# A nanobody against a glutaredoxin

The surface this nanobody covers is a stretch of β-strand, with neighbouring helices and loops, on a glutaredoxin from a Candidatus Fermentithermobacillaceae bacterium. It mixes aliphatic and aromatic side chains with charged ones, several of them acidic. Everything said here about structure and binding comes from computational prediction, with nothing measured.

Target sequence: MARIEITIMGSRKIKHRTGCCGSRTQEEVILGYIPSLYRRFGQRRISCRYLDIDDPGAQDYPEVVDAVRRKEISLPVALREGKVIFHGQGTLFKLPDYIQQELEAAGDAGLRTPPQSRREQGRGSE

Starting nanobody: QVQLQESGGGLVQAGGSLRLSCAASGRTSLLLSMGWFRQAPGKEREFVTAIDLVFGSTNYADSVKGRFTISRDNAKNTAYLQMNSLKPEDTAVYYCAGNTDNSSNLRNPPKYWGQGTQVTVSS

Structure prediction before any mutation:
Amino acid sequence: MARIEITIMGSRKIKHRTGCCGSRTQEEVILGYIPSLYRRFGQRRISCRYLDIDDPGAQDYPEVVDAVRRKEISLPVALREGKVIFHGQGTLFKLPDYIQQELEAAGDAGLRTPPQSRREQGRGSE
Amino acid sequence: QVQLQESGGGLVQAGGSLRLSCAASGRTSLLLSMGWFRQAPGKEREFVTAIDLVFGSTNYADSVKGRFTISRDNAKNTAYLQMNSLKPEDTAVYYCAGNTDNSSNLRNPPKYWGQGTQVTVSS
Repeated sequence: MARIEITIMGSRKIKHRTGCCGSRTQEEVILGYIPSLYRRFGQRRISCRYLDIDDPGAQDYPEVVDAVRRKEISLPVALREGKVIFHGQGTLFKLPDYIQQELEAAGDAGLRTPPQSRREQGRGSE
Repeated sequence: QVQLQESGGGLVQAGGSLRLSCAASGRTSLLLSMGWFRQAPGKEREFVTAIDLVFGSTNYADSVKGRFTISRDNAKNTAYLQMNSLKPEDTAVYYCAGNTDNSSNLRNPPKYWGQGTQVTVSS
């Protein structure tokens, strides 16, 4: 099974207050969050990257950038296979359940493991 | 924008079955929910069912629970409505609908609408 590849689009220009006197950029929040996904799911099953809306790579998603600029959707935006899966407040919190669902669906759909000489049945997974 | 095109409508006897399709095209990368509304002659358009395209969770109007099933094929950008045990009261124009917000499951007004397909259930 191919790894689940997630791109999280955000902006280093967006600032969030932390406590009474501190702040973090949206970039910092997202980059700080990504390790928790790797701890839960592992790098064999997922790949997760940050993409800033102002970086040249954002041009690979012109429909998404345009929708954000028009305020049709809001940052942060989670993307998989070129499609929006979540946007706006709460996007990061929804990712673990989404990834879990996709890993289970791939296991159910594929139910075969790679061929193994000792096993009489295959269970594709993922 | 997103264009929605329904197909599969027609005439069917009471107790029969029919399957509607709704193909989405255009800027489908933003589409997070799809569903169906219907409008009978002289009545207001009413919610039938919706599906969250990300999680696959579904909602149904009480009048169709147990008889109708919504599903999707994300690779084809298509939603399906399987209608079983059809009744004359199900006669209506069925509209595909879609939105960029999956949290509402189409309970907020949909942004995108198809042109509708007629379903007629004869007694």

Residues are numbered sequentially along each chain, without an antibody numbering scheme. Each mutant is built on the reference, meaning the best design so far, and compared with it.

## CDR1 and CDR2 along the target strand

S29D changes a CDR1 serine that hydrogen-bonds to target E63 and pairs its backbone with that of target V84. The predicted bottom line is much poorer binding. The mutant has no reliable docked position, so its contacts are unknown. Aspartate probably brings a negative charge too close to E63, and it cannot donate a hydrogen bond as serine does. S29 stays.

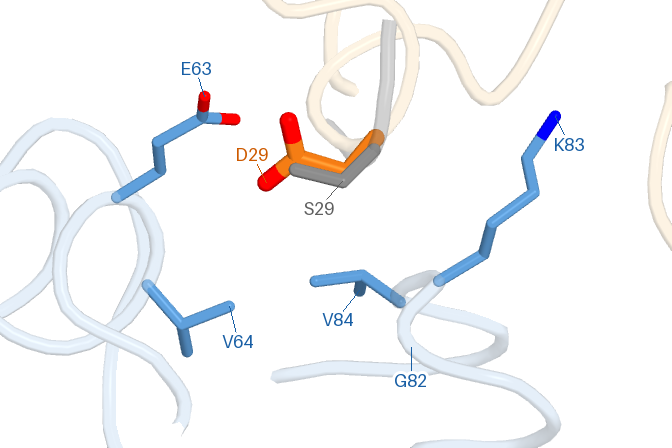
S29D laid onto the reference pose near target E63, K83 and V84, with the old side chain in gray, the new one in orange and target residues in blue. These views use one predicted model apiece and draw its polar contacts as dashes; the text counts only contacts that most of the models share.

F55V shrinks a CDR2 residue that rests against target F86, D97 and Y98. The binder bearing it is predicted to perform like the reference. Valine still touches F86, loses D97 and Y98, and gains a backbone hydrogen bond to target Q101. The aromatic ring appears dispensable, but with nothing gained overall, F55 is retained.

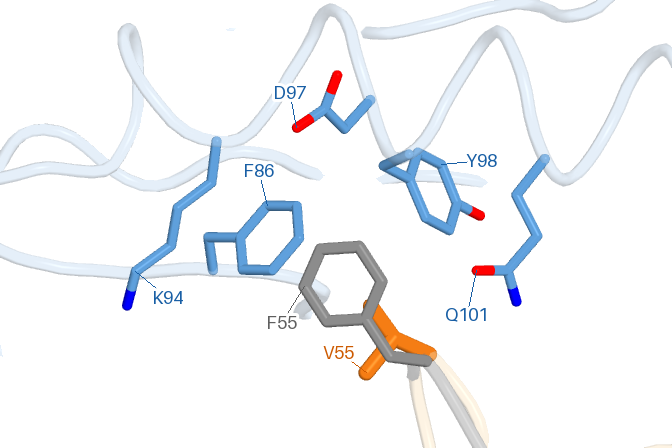
F55V beside target F86, D97, Y98 and Q101.

L30K replaces a CDR1 leucine that lies against V64 and A67 on a target helix. The modelled binder now binds the target far less readily, and no dependable complex emerges. Although there are acidic residues nearby, the leucine's direct partners are nonpolar, and burying a charge against them is probably costly. The mutation is dropped.

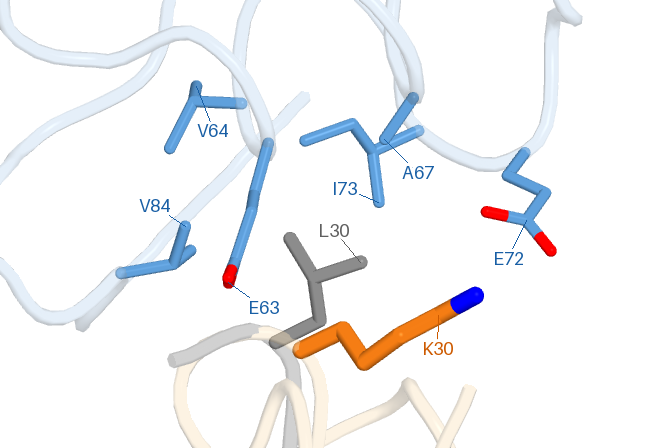
L30K laid onto the reference pose, with target E63, V64, A67 and V84.

F55Y+Y112H adds a hydroxyl to the ring that meets target F86, D97 and Y98, and replaces a CDR3 tyrosine that only grazes target E72. What the pair does, in the prediction, is reduce binding. The mutant cannot be placed with confidence. The hydroxyl may fit poorly, or Y112 may help support CDR3, but the two effects cannot be separated. Neither mutation is kept.

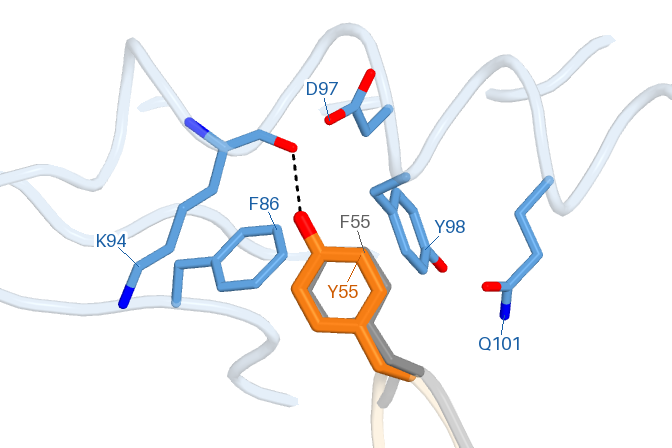
F55Y with target F86, K94, D97, Y98 and Q101.

## CDR3 and the centre of the interface

T100L alters a CDR3 threonine whose contact is a backbone hydrogen bond to target H87. Our model suggests that it enhances recognition of the target. Leucine keeps that bond and also reaches target I73, so the longer nonpolar side chain seems to cover a hydrophobic spot that threonine leaves unused. This mutant becomes the reference.

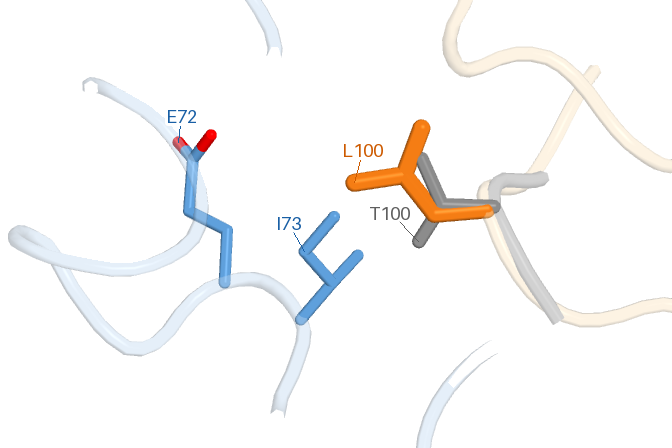
T100L next to target E72 and I73.

L32T changes a CDR1 leucine that sits on V84 and I85 of the target strand. The model says it greatly weakens the interface. Threonine holds on to V84 but no longer reaches I85, and binder S29 loses the contact it makes with target K83 in the current reference. A shorter, more polar side chain probably leaves the strand poorly covered and loosens the neighbouring part of CDR1. L32 stays.

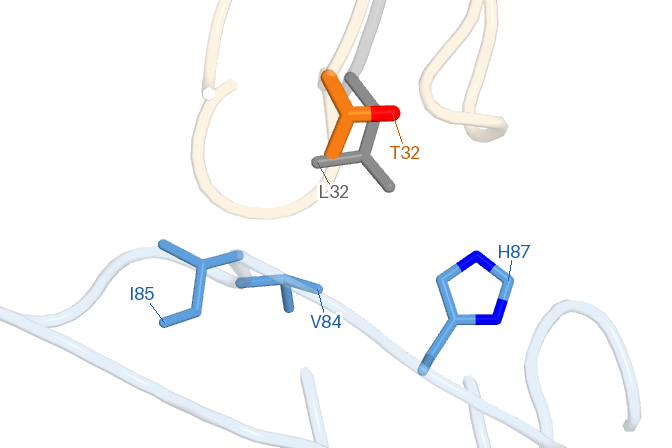
L32T over target V84, I85 and H87.

S29R+L100R puts arginine at two binder positions: S29, which contacts target E63, K83 and V84, and L100, which contacts target I73 and H87. The computed result is much poorer binding, with no credible pose. R29 could in principle pair with E63, but it is bulky and would lie near the positive K83, while R100 places a charge beside the nonpolar I73. Either could be responsible, and both are discarded.

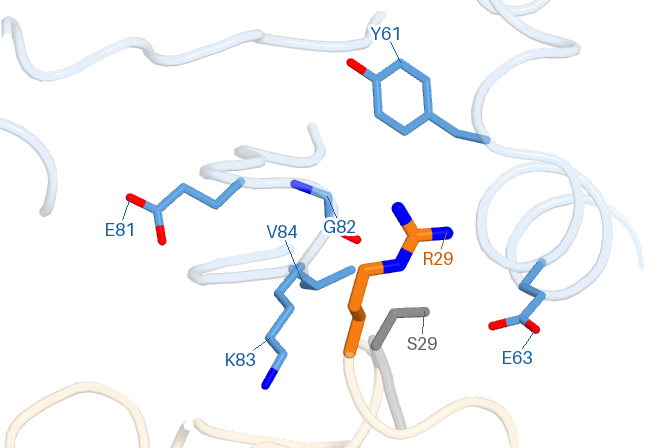
S29R laid onto the reference pose among target E63, E81, K83 and V84.

## The aromatic patch and the strand edge

F55T puts a small polar residue in place of the binder ring that touches target F86, D97 and Y98. This binder is expected to perform about as well as the reference. T55 gives up that packing and makes a backbone hydrogen bond to target Q101, while binder V54 loses its own bond to Q101. As with valine, the position seems to contribute little through the ring itself. The reference is unchanged.

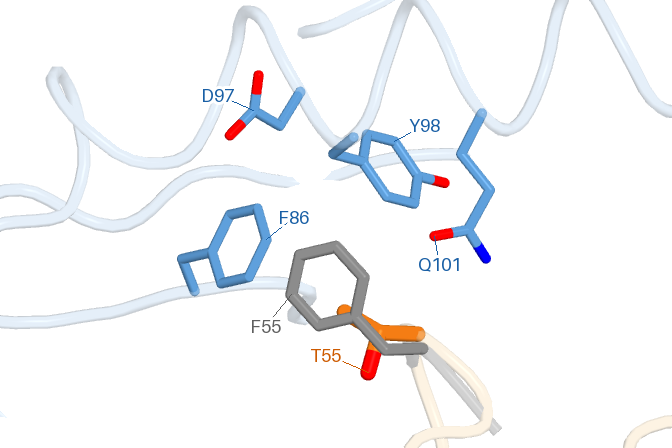
F55T near target F86, D97, Y98 and Q101.

S29N+F55L combines a change at the binder serine that meets target E63, K83 and V84 with another at the phenylalanine on target F86, D97 and Y98. With both in place, the binder is predicted to bind more readily. N29 preserves the serine's contacts, including the hydrogen bond to E63. L55 packs against F86 and Y98 and adds a backbone hydrogen bond to Q101. Elsewhere, binder R27 loses its salt bridge to target D66.

Asparagine, unlike aspartate, is neutral and can donate a hydrogen bond, which plausibly suits E63. Leucine may fit the aromatic patch while letting the backbone approach Q101. Neither is tested alone, so the gain belongs to the pair, and both enter the reference.

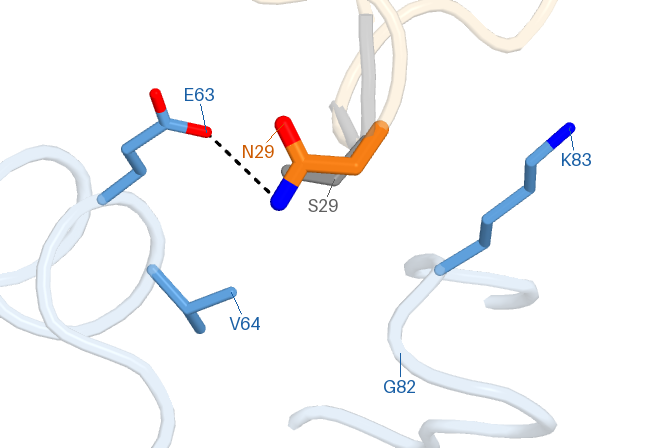
S29N beside target E63, V64, G82 and K83.

## CDR3 and the hydrophobic contacts

N108K changes a CDR3 asparagine with no lasting contact to the target. Its modelled effect is to leave binding about as it was. The lysine finds no steady partner either, so the extra charge presumably sits too far away to matter. N108 is retained.

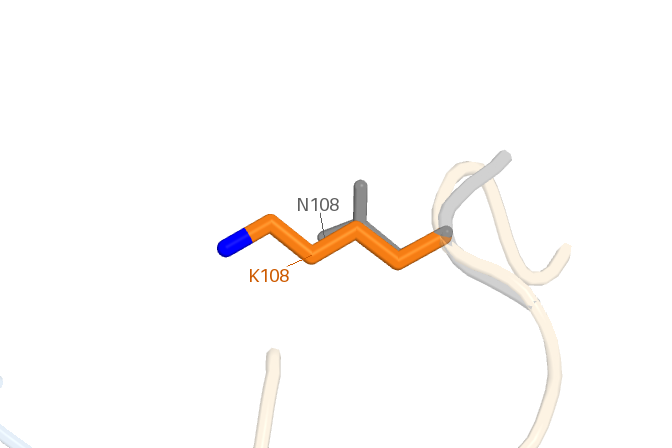
N108K, with no target residue close enough to be drawn.

L100T restores the starting threonine where leucine touches target I73 and bonds through its backbone to H87. Our model suggests that this severely hinders recognition, and the complex is no longer placed reliably. The direction agrees with T100L and supports the value of packing against I73. The starting design does dock with threonine here, so the size of the loss may depend on the mutations at 29 and 55. L100 stays.

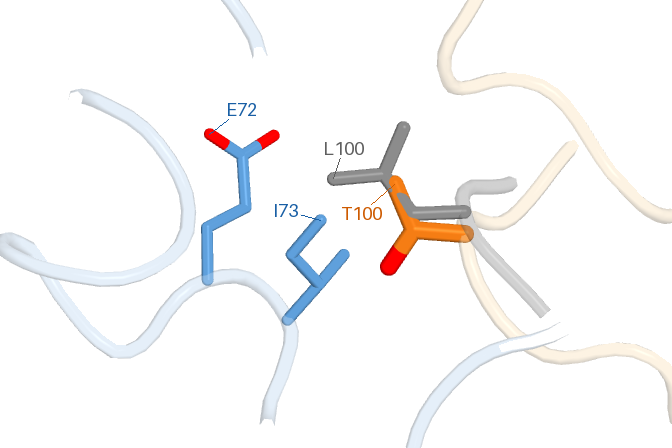
L100T next to target E72 and I73.

V54T+L100P changes the CDR2 valine lying against target I85, F86 and Y98, together with the CDR3 leucine at target I73 and H87. The model says the interface is much weaker, and it offers no trustworthy pose. Threonine has valine's shape but brings a hydroxyl into nonpolar surroundings. Proline shortens the side chain, restricts the loop and removes a backbone NH, which could disrupt the bond to H87. The loss cannot be assigned to either, and neither is carried forward.

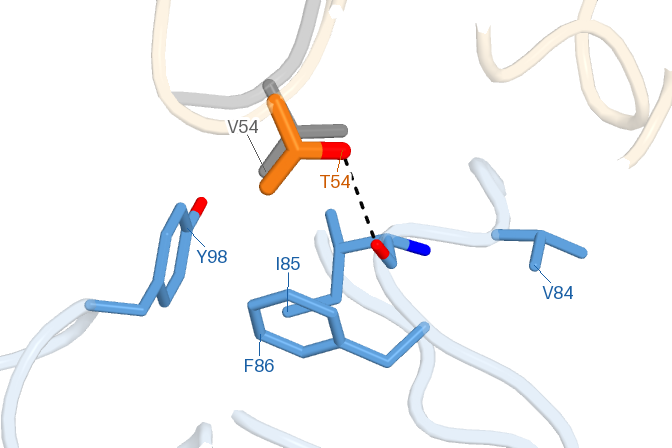
V54T among target V84, I85, F86 and Y98.

L32Y+L55W enlarges two binder leucines, one on target V84 and I85 and the other at target F86, Y98 and Q101. The prediction comes down to far poorer binding, without a convincing docked arrangement. Large rings may crowd the target strand and keep the loops from seating, though it is unclear whether one or both do so. Both leucines remain.

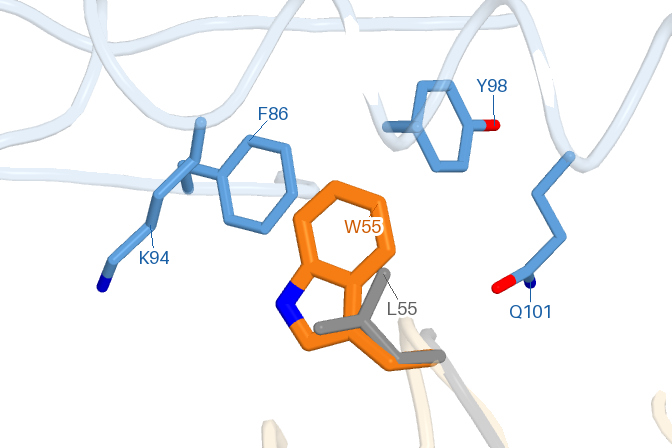
L55W laid onto the reference pose, with target F86, K94, Y98 and Q101.

## CDR3 away from the contact surface

N99S shortens a CDR3 residue that adjoins L100 and makes no steady contact with the target. The binder bearing it is predicted to outperform the reference. Serine makes no lasting contact either, and binder L30 loses its packing against target V64, so the contacts do not explain the gain. An effect on the shape of CDR3 is possible. N99S joins the reference.

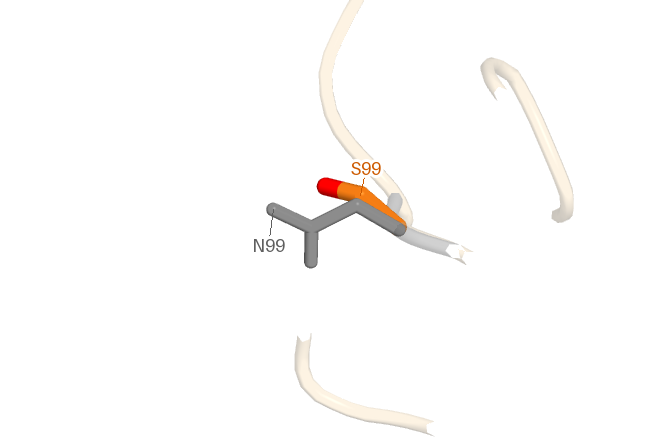
N99S, with no target residue within drawing range.

N105T changes another CDR3 asparagine that has no persistent partner on the target. The modelled binder binds about as before. Threonine also stays clear of the target, and the loop seems to tolerate either small polar residue. N105 is kept.

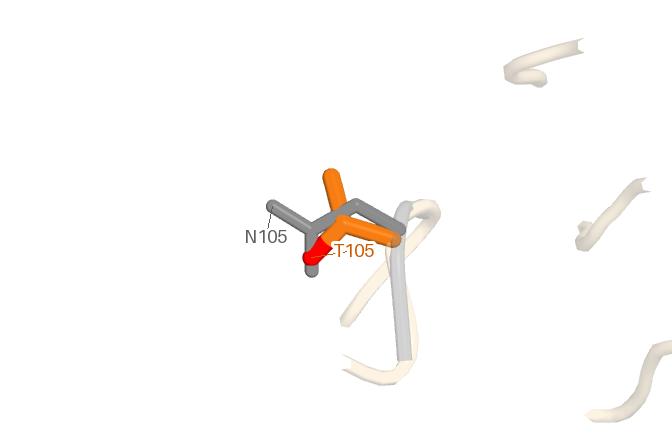
N105T, with no target residue near enough to show.

## The assembled interface

The best design is S29N+F55L+N99S+T100L. It has a confidently modelled interface and is predicted to bind far better than the starting nanobody.

Final sequence: QVQLQESGGGLVQAGGSLRLSCAASGRTNLLLSMGWFRQAPGKEREFVTAIDLVLGSTNYADSVKGRFTISRDNAKNTAYLQMNSLKPEDTAVYYCAGSLDNSSNLRNPPKYWGQGTQVTVSS

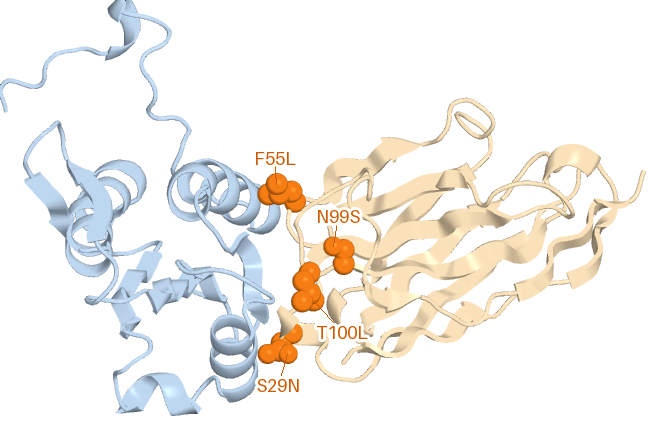
The whole final complex, with the target in pale blue, the binder in pale orange and the side chains that differ from the start as orange spheres.

## What this target wants from a binder

The predictions favor a binder that follows the target strand from K83 to H87, combining backbone hydrogen bonds with medium-sized aliphatic side chains. Binder L32 covers target V84 and I85, V54 meets I85, F86 and Y98, and L100 reaches I73. L30 also packs here, ending up against E63 and V84. The clearest single-mutation evidence is for leucine at 30, 32 and 100.

At binder position 29, the predictions favor a small, neutral hydrogen-bond donor facing target E63, with the backbone paired to V84. Position 55 is more forgiving, accepting phenylalanine, valine and threonine about equally, with leucine in the best design. Serine is preferred to asparagine at 99 for reasons the contacts do not show. Around this core, binder R27 and K111 form salt bridges with target E72, and D101 and N102 hydrogen-bond to the strand, though none of these is tested by mutation.

The changes to avoid, by prediction, are aspartate at 29, lysine at 30, and threonine at 32 or 100. Arginine at 29 or 100, proline at 100, threonine at 54, histidine at 112 and larger aromatics at 32 or 55 are also suspect, but each appears only in a double mutant.